# Mutating a minibinder against an archaeal acetyltransferase

The target was ribosomal-protein-alanine N-acetyltransferase from a Thermoprotei archaeon. Its binding site lay across β-strands and adjoining loops, mixing hydrophobic and charged side chains. All structures and binding effects described here were predicted by computation; none was measured in the laboratory.

Target sequence: MLKKATVEVRLKDGSLIRIRNVKLEDLEQVYDIERASFKDPYPPDLLRTLALFHNDTFLVAVYGDKVVGYVIGAIRWDVIGHILNIAVHPDYRRRGIGSILMKEIMKRLKEKGARIYRLEVRVSNTPAQHLYERLGFRKAYVIKGYYNDGEDCYVMLKEEDEKT

Starting binder sequence: MTDKEIKKIVEKGLELFEQYAKGKDFTKDVFNEIISQILDLFVLAEKMEDKEEREKFLKKLKEAEENLKKNSKVVIV

A model of the two together, with the target as the first chain:
Amino acid sequence: MLKKATVEVRLKDGSLIRIRNVKLEDLEQVYDIERASFKDPYPPDLLRTLALFHNDTFLVAVYGDKVVGYVIGAIRWDVIGHILNIAVHPDYRRRGIGSILMKEIMKRLKEKGARIYRLEVRVSNTPAQHLYERLGFRKAYVIKGYYNDGEDCYVMLKEEDEKT
Amino acid sequence: MTDKEIKKIVEKGLELFEQYAKGKDFTKDVFNEIISQILDLFVLAEKMEDKEEREKFLKKLKEAEENLKKNSKVVIV
Repeated sequence: MLKKATVEVRLKDGSLIRIRNVKLEDLEQVYDIERASFKDPYPPDLLRTLALFHNDTFLVAVYGDKVVGYVIGAIRWDVIGHILNIAVHPDYRRRGIGSILMKEIMKRLKEKGARIYRLEVRVSNTPAQHLYERLGFRKAYVIKGYYNDGEDCYVMLKEEDEKT
Repeated sequence: MTDKEIKKIVEKGLELFEQYAKGKDFTKDVFNEIISQILDLFVLAEKMEDKEEREKFLKKLKEAEENLKKNSKVVIV
């Protein structure tokens, strides 16, 4: 089991953000962000299960003691890095934290064997779609009625660059 | 990925989906997860270089998806 060191990133405003594996004590703050971010939030028991069984790919962004964002991924079929969830605290958005979280989760998924990254995003969530496109994701499919309220999703893909 | 690697993964997935199709009831979330797994295999199969093998596996994956939808009930709470 590979444990990653804390990654430190300085934002343009000088704030020092640390990216690290989730701890159980983070989950109250994670759930608060989850509730503020999604129409169908993951319930606390699911977040706890993911933190225990997918710790390697459940990352938090912290500013001091405050959780300001998180990202959850998993490996599917040995080679698909599936990004299940990502959110940034409402008061910390548009400062690059989402991009930082995405880059770090893809690095962690690559270390676990990912060659292709996949995510789903609401067709109405244009800001997230633009973030993913800037990171090299492309819209590949539409799944009709994917979400509980009947909204469609885009399935977006990014292929891992091969080392030479 | 080589075609050999892709084929091995897709064949394993097809066997798994055949078992799922044996009349199991799923919540919407579980059903969507299984469909997501089939989509992952579509992504891999599309990358096969051999056109004949690619078309063969894409067809099998489509049949598996349709069979799962036909033989499974989505239980809505």

The 77-residue binder met the site mainly through helix 2, with further contacts from helix 1 and the N-terminus. Each mutant was made from the running best and compared with it.

## Asn32→Ser + Val43→Ile

This double mutant ranked far better and became the running best. In helix 2, Ser32 gave up the hydrogen bond from Asn32 to the backbone of target Tyr146. Ile43 packed against target Tyr141 and Leu157 as valine had, and its extra carbon may have filled that hydrophobic patch more fully. Binder Ser36 and Leu39 gained contacts with target Arg118, while those with target Arg115 and Ile143 were lost. Neither mutation could be credited alone.

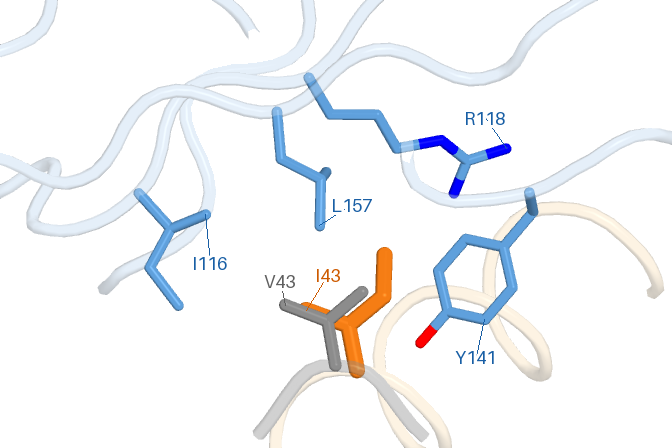
Val43→Ile beside target Ile116, Arg118, Tyr141 and Leu157, with the old side chain gray, the new one orange and target residues blue. In every panel, a dashed line is a polar contact in that particular model; the text counts only contacts that most of the models share.

## Asp40→Asn + Glu46→Pro

The pair was far inferior by the score. No reliable pose emerged. Binder Asp40 had packed against target Trp77 and Ile80 and formed a salt bridge with Arg118, whereas Glu46 only grazed target Tyr141. Asparagine lacks the charge for that bridge, and proline can disrupt helix 2, so either could have been responsible.

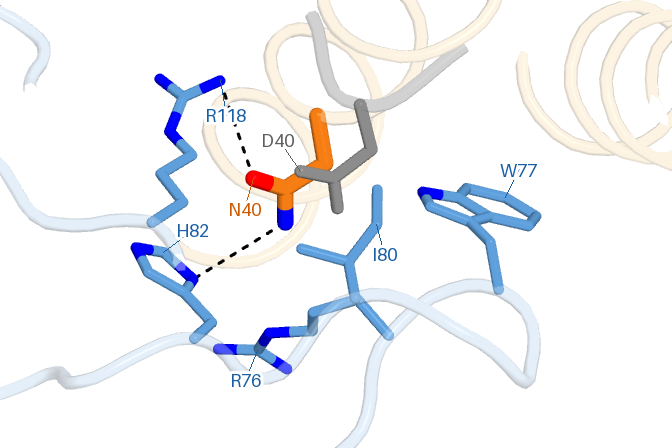
Asp40→Asn with target Arg76, Trp77, Ile80, His82 and Arg118.

## Glu33→Lys

This mutation was predicted to impair binding greatly. Glu33, in helix 2, had formed a salt bridge with target Arg76, but lysine found no stable partner. The reversal probably replaced an attraction with a repulsion.

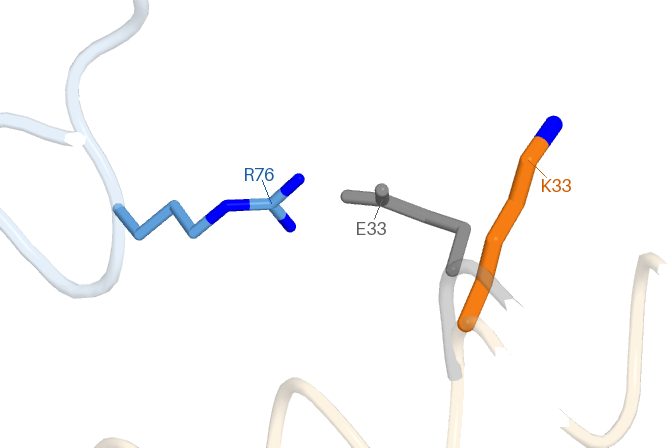
Glu33→Lys beside target Arg76.

## Gly13→Ala

The alanine mutant ranked far worse. Gly13, in helix 1, had only brushed target Trp77, and the added methyl group packed against it. More contact was thus no guarantee of improvement; glycine may have left room that the bulky ring needed.

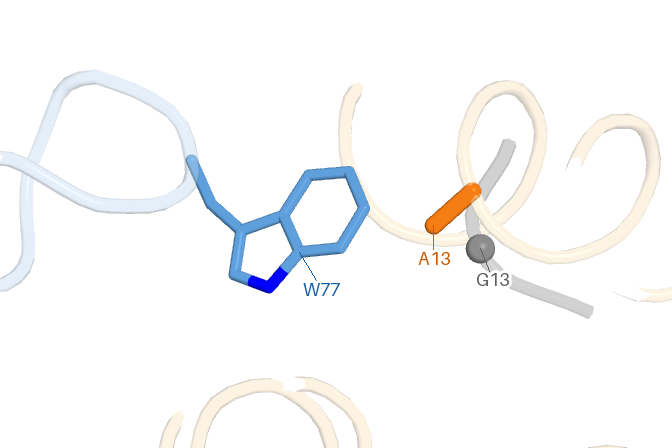
Gly13→Ala beside target Trp77.

## Gln37→Tyr

The ranking was essentially unchanged, and glutamine stayed. At this helix 2 position, tyrosine preserved the packing and backbone hydrogen bond with target Trp77 and also lay against target Arg76. The larger side chain was accommodated without evident benefit.

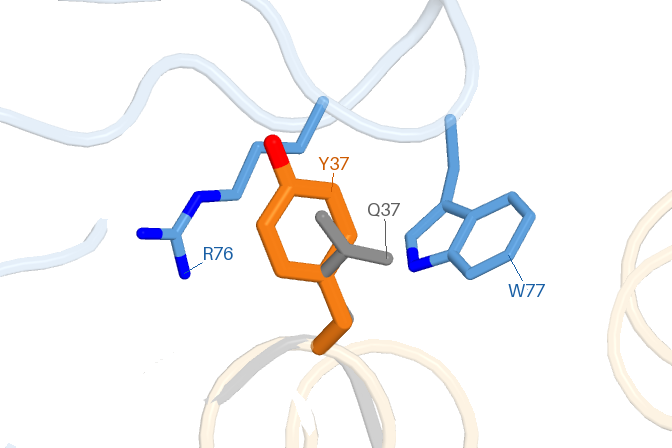
Gln37→Tyr with target Arg76 and Trp77.

## Met1→Asn

By the score, this mutant was far inferior. The binder's terminal methionine had rested on target Val79, whereas the shorter, polar asparagine made no lasting contact. A new hydrogen bond between binder Lys28 and target Asn148 apparently could not make up for the lost hydrophobic packing.

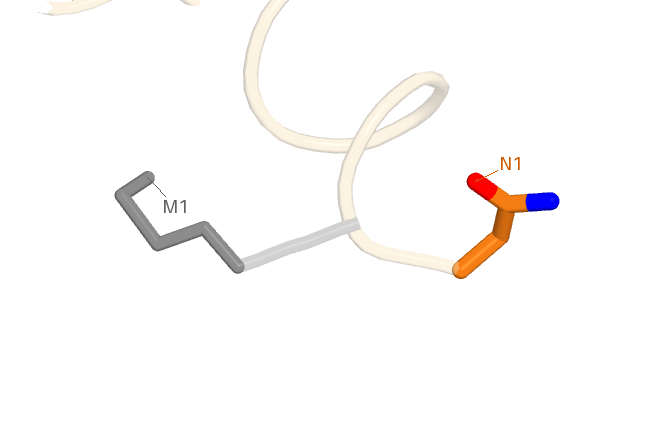
Met1→Asn, with the old binder laid onto the new pose and no target residue near enough to draw.

## Ser36→Gln

This mutant ranked worse. Ser36, in helix 2, had hydrogen-bonded to target Arg118 through both side-chain and backbone interactions. Glutamine kept a hydrogen bond but lost the backbone interaction, suggesting that a small residue allowed a closer fit.

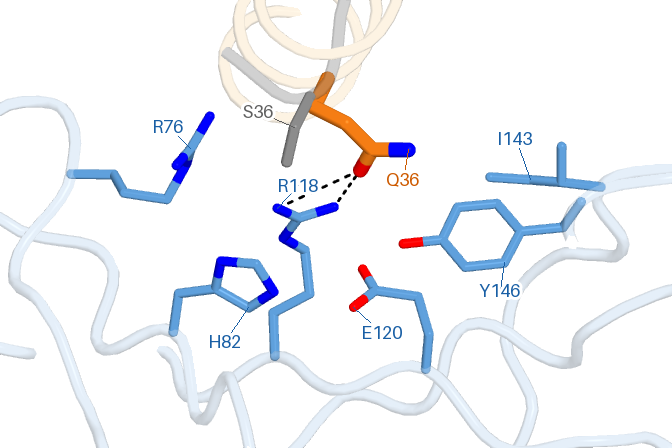
Ser36→Gln with target Arg76, His82, Arg118, Glu120, Ile143 and Tyr146.

## Lys12→Arg

Arginine was predicted to improve binding, and the mutation was carried forward. Lys12, in helix 1, had no steady partner, but Arg12 formed a salt bridge with target Asp78. Both residues are positive, so the gain probably reflected arginine's reach and its broad guanidinium group, which pairs well with a carboxylate.

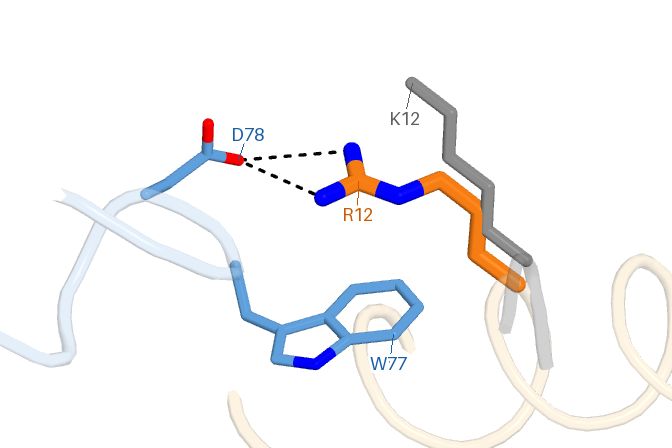
Lys12→Arg with target Trp77 and Asp78.

## Gln37→Arg

Superior by the score, this mutant became the running best. Binder Arg37 retained glutamine's contacts with target Trp77, packed against Arg76 and added a hydrogen bond to His82. Tyrosine had also packed against Arg76 without benefit, making the new hydrogen bond the likelier explanation. The gain came despite the nearby like charges of target Arg76 and Arg118.

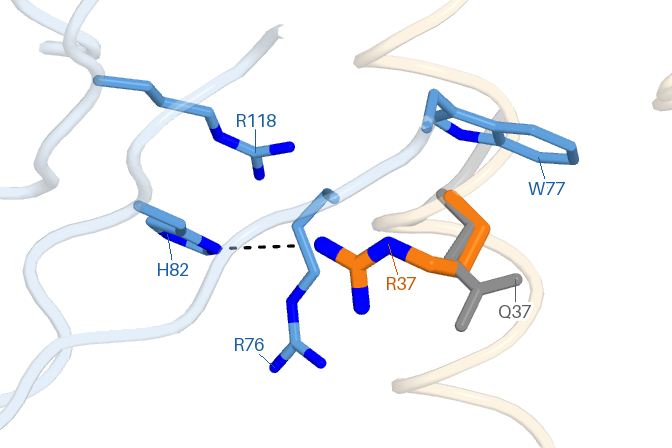
Gln37→Arg with target Arg76, Trp77, His82 and Arg118.

## Glu5→Tyr + Leu41→Phe

Together these mutations ranked far worse. Glu5, in helix 1, had formed a salt bridge with target Arg115, and Leu41, in helix 2, had packed against target Trp77. The mutant had no dependable pose, so the effects of lost charge and added bulk could not be separated.

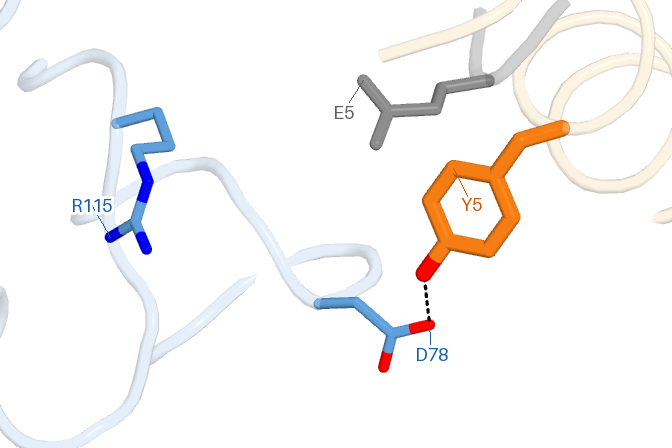
Glu5→Tyr with target Asp78 and Arg115.

## Asp40→Leu

A large loss of binding was predicted. The mutant could not be placed reliably on the target. Leucine roughly matches aspartate in shape but cannot pair with target Arg118, which suggested that hydrophobic packing alone was insufficient at binder position 40.

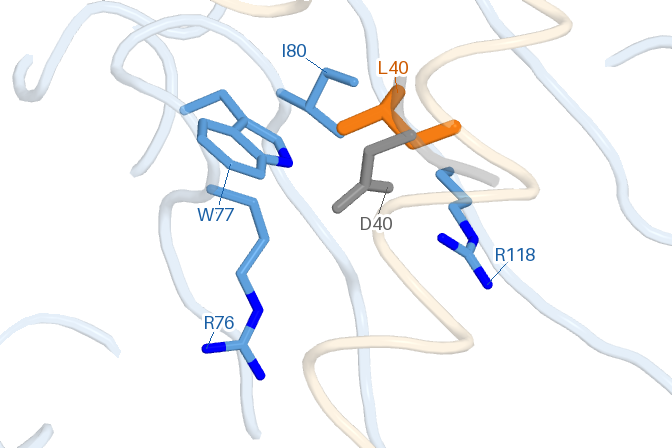
Asp40→Leu, laid onto the earlier design's pose, with target Arg76, Trp77, Ile80 and Arg118.

## Phe17→Leu + Leu44→Met

This combination was far inferior by the score. In helix 1, Leu17 lost the contact that phenylalanine had made with target Trp77. In helix 2, Met44 kept target Ile80 but exchanged Val79 for Trp77. Both mutations preserved hydrophobic character, so shape probably mattered, although the share of each was unknown.

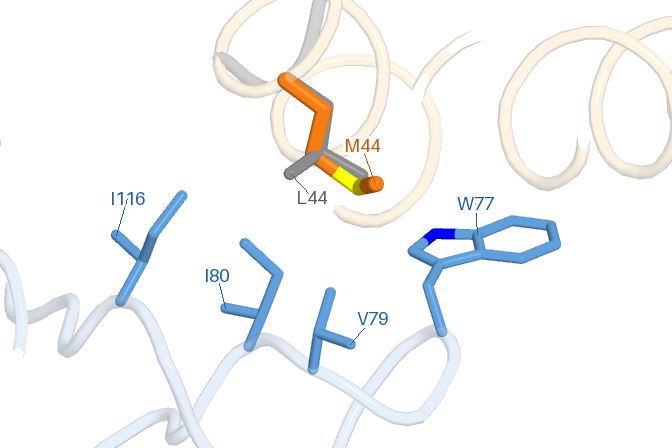
Leu44→Met with target Trp77, Val79, Ile80 and Ile116.

## Asp40→His

Histidine ranked far worse. Again there was no trustworthy pose. Histidine can form hydrogen bonds, but it is bulkier than aspartate and lacks its negative charge. All three replacements at binder position 40 had removed that charge, pointing to the salt bridge with target Arg118 as an anchor.

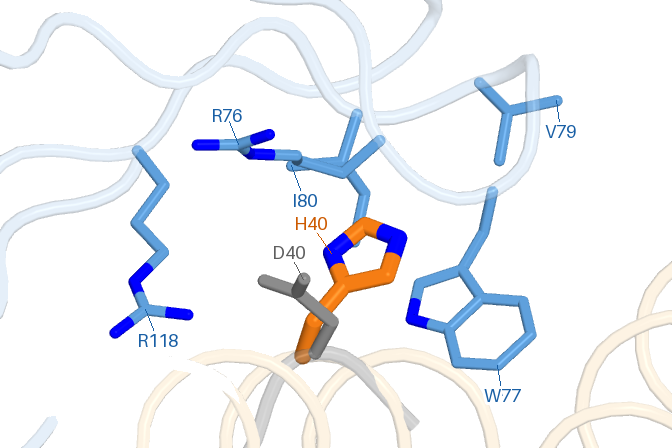
Asp40→His, laid onto the earlier design's pose, with target Arg76, Trp77, Val79, Ile80 and Arg118.

## Glu5→Trp + Arg37→Met

These mutations were predicted to impair binding severely. Tryptophan could not reproduce the salt bridge from binder Glu5 to target Arg115, and methionine lacked the polar tip with which binder Arg37 had reached target His82. Without a credible pose, neither loss could be singled out.

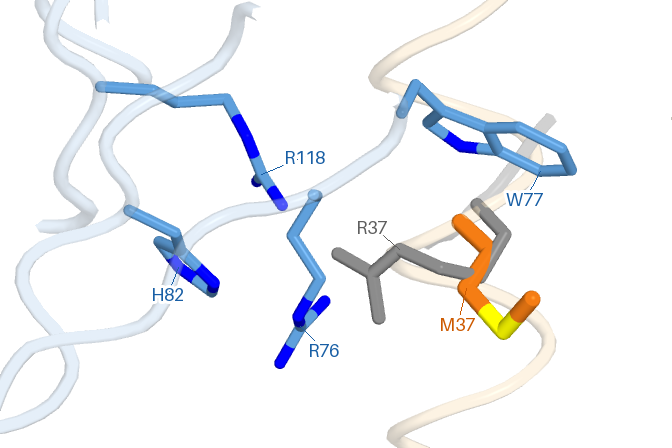
Arg37→Met with target Arg76, Trp77, His82 and Arg118.

## Leu16→Gln + Leu39→Val

The double mutant ranked worse. In helix 1, Gln16 packed against target Trp77, which leucine had hardly reached. In helix 2, the shorter Val39 kept target Arg118 but lost Val155. Binder Arg37 also lost its hydrogen bond to target His82. These losses may have outweighed the new contact, but neither mutation was isolated.

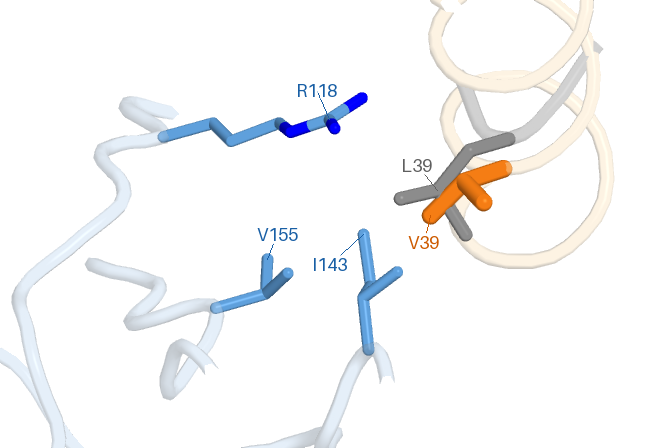
Leu39→Val with target Arg118, Ile143 and Val155.

## Glu33→Gly + Lys47→Glu

The score placed this mutant far below the running best. Binder Gly33 lost the salt bridge to target Arg76. Lys47, in helix 2, had packed against target Ile116 and paired with Glu159; glutamate instead brought two negative charges together. Binder Arg37 also lost contacts with target Arg76 and His82. Either mutation could have contributed.

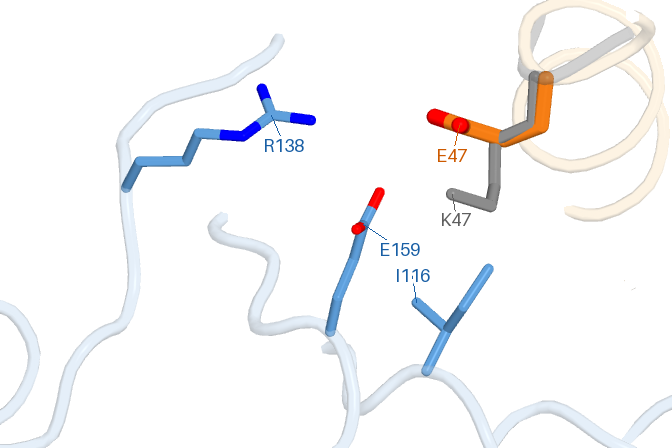
Lys47→Glu with target Ile116, Arg138 and Glu159.

## Leu41→Phe

On its own, this mutation ranked far worse. Binder Phe41 still packed against target Trp77, but binder Ile9 and Phe17 no longer did, and the salt bridge from binder Glu33 to target Arg76 disappeared. The larger ring probably displaced its neighbours. It could also have accounted for the earlier result with Glu5→Tyr.

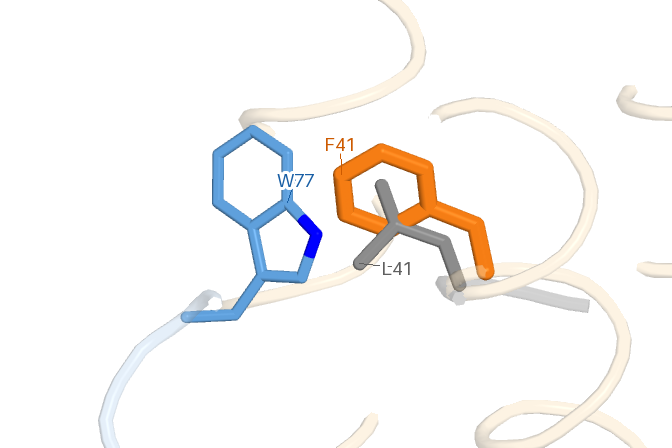
Leu41→Phe beside target Trp77.

## Glu33→Gly + Leu39→Val

This pair was predicted to impair binding greatly. Binder Gly33 again made no steady contact, and Val39 only skimmed target Arg118, Ile143 and Val155. Looser packing and glycine's poor helix propensity may have contributed, but every mutant lacking Glu33 had ranked far worse, consistent with a need for its salt bridge to target Arg76.

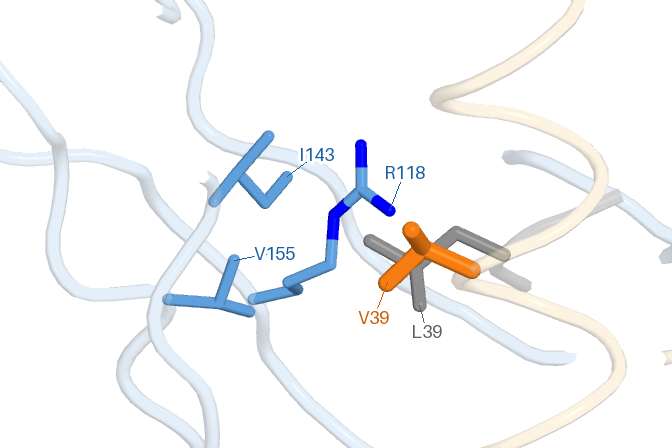
Leu39→Val beside target Arg118, Ile143 and Val155.

## The final design

The best design carried Lys12→Arg + Asn32→Ser + Gln37→Arg + Val43→Ile. It ranked far better than the start and had a confidently predicted interface. The salt bridge from binder Arg12 to target Asp78 was not among its final contacts, so that interaction remained less certain.

Final binder sequence: MTDKEIKKIVERGLELFEQYAKGKDFTKDVFSEIISRILDLFILAEKMEDKEEREKFLKKLKEAEENLKKNSKVVIV

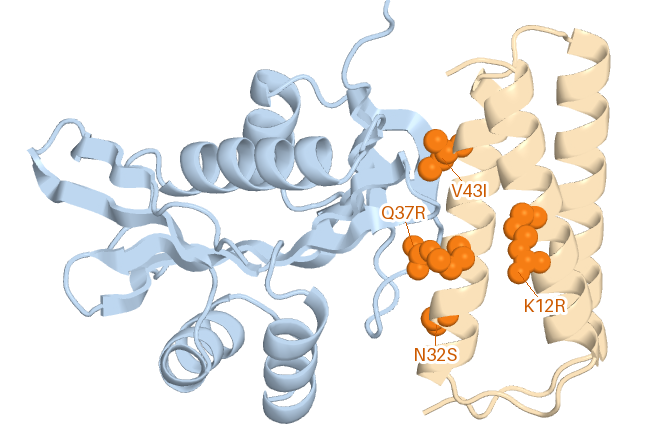
The final complex, with the target pale blue, the binder pale orange and side chains that differ from the start as orange spheres.

## What the target wants from a binder

The predictions favored a close hydrophobic fit around target Trp77, supplied by binder Ile9, Phe17 and Leu41, with glycine leaving room at position 13. Binder Met1 and Leu44 covered target Val79, while Leu39 and Ile43 packed on the strands bearing target Val155, Tyr141 and Leu157. Support for Phe17, Leu39, Ile43 and Leu44 came only from paired mutations.

Among polar residues, the predictions most clearly favored acidic side chains at binder positions 33 and 40, facing target Arg76 and Arg118. They also favored a small serine at 36 and arginines at 12 and 37, the latter reaching target His82. Binder Glu5 and Lys47 complemented target Arg115 and Glu159, although neither was mutated alone. The changes to avoid were removing or reversing the acidic charges, trading Met1 for a short polar residue, and adding bulk at positions 13, 36 or 41.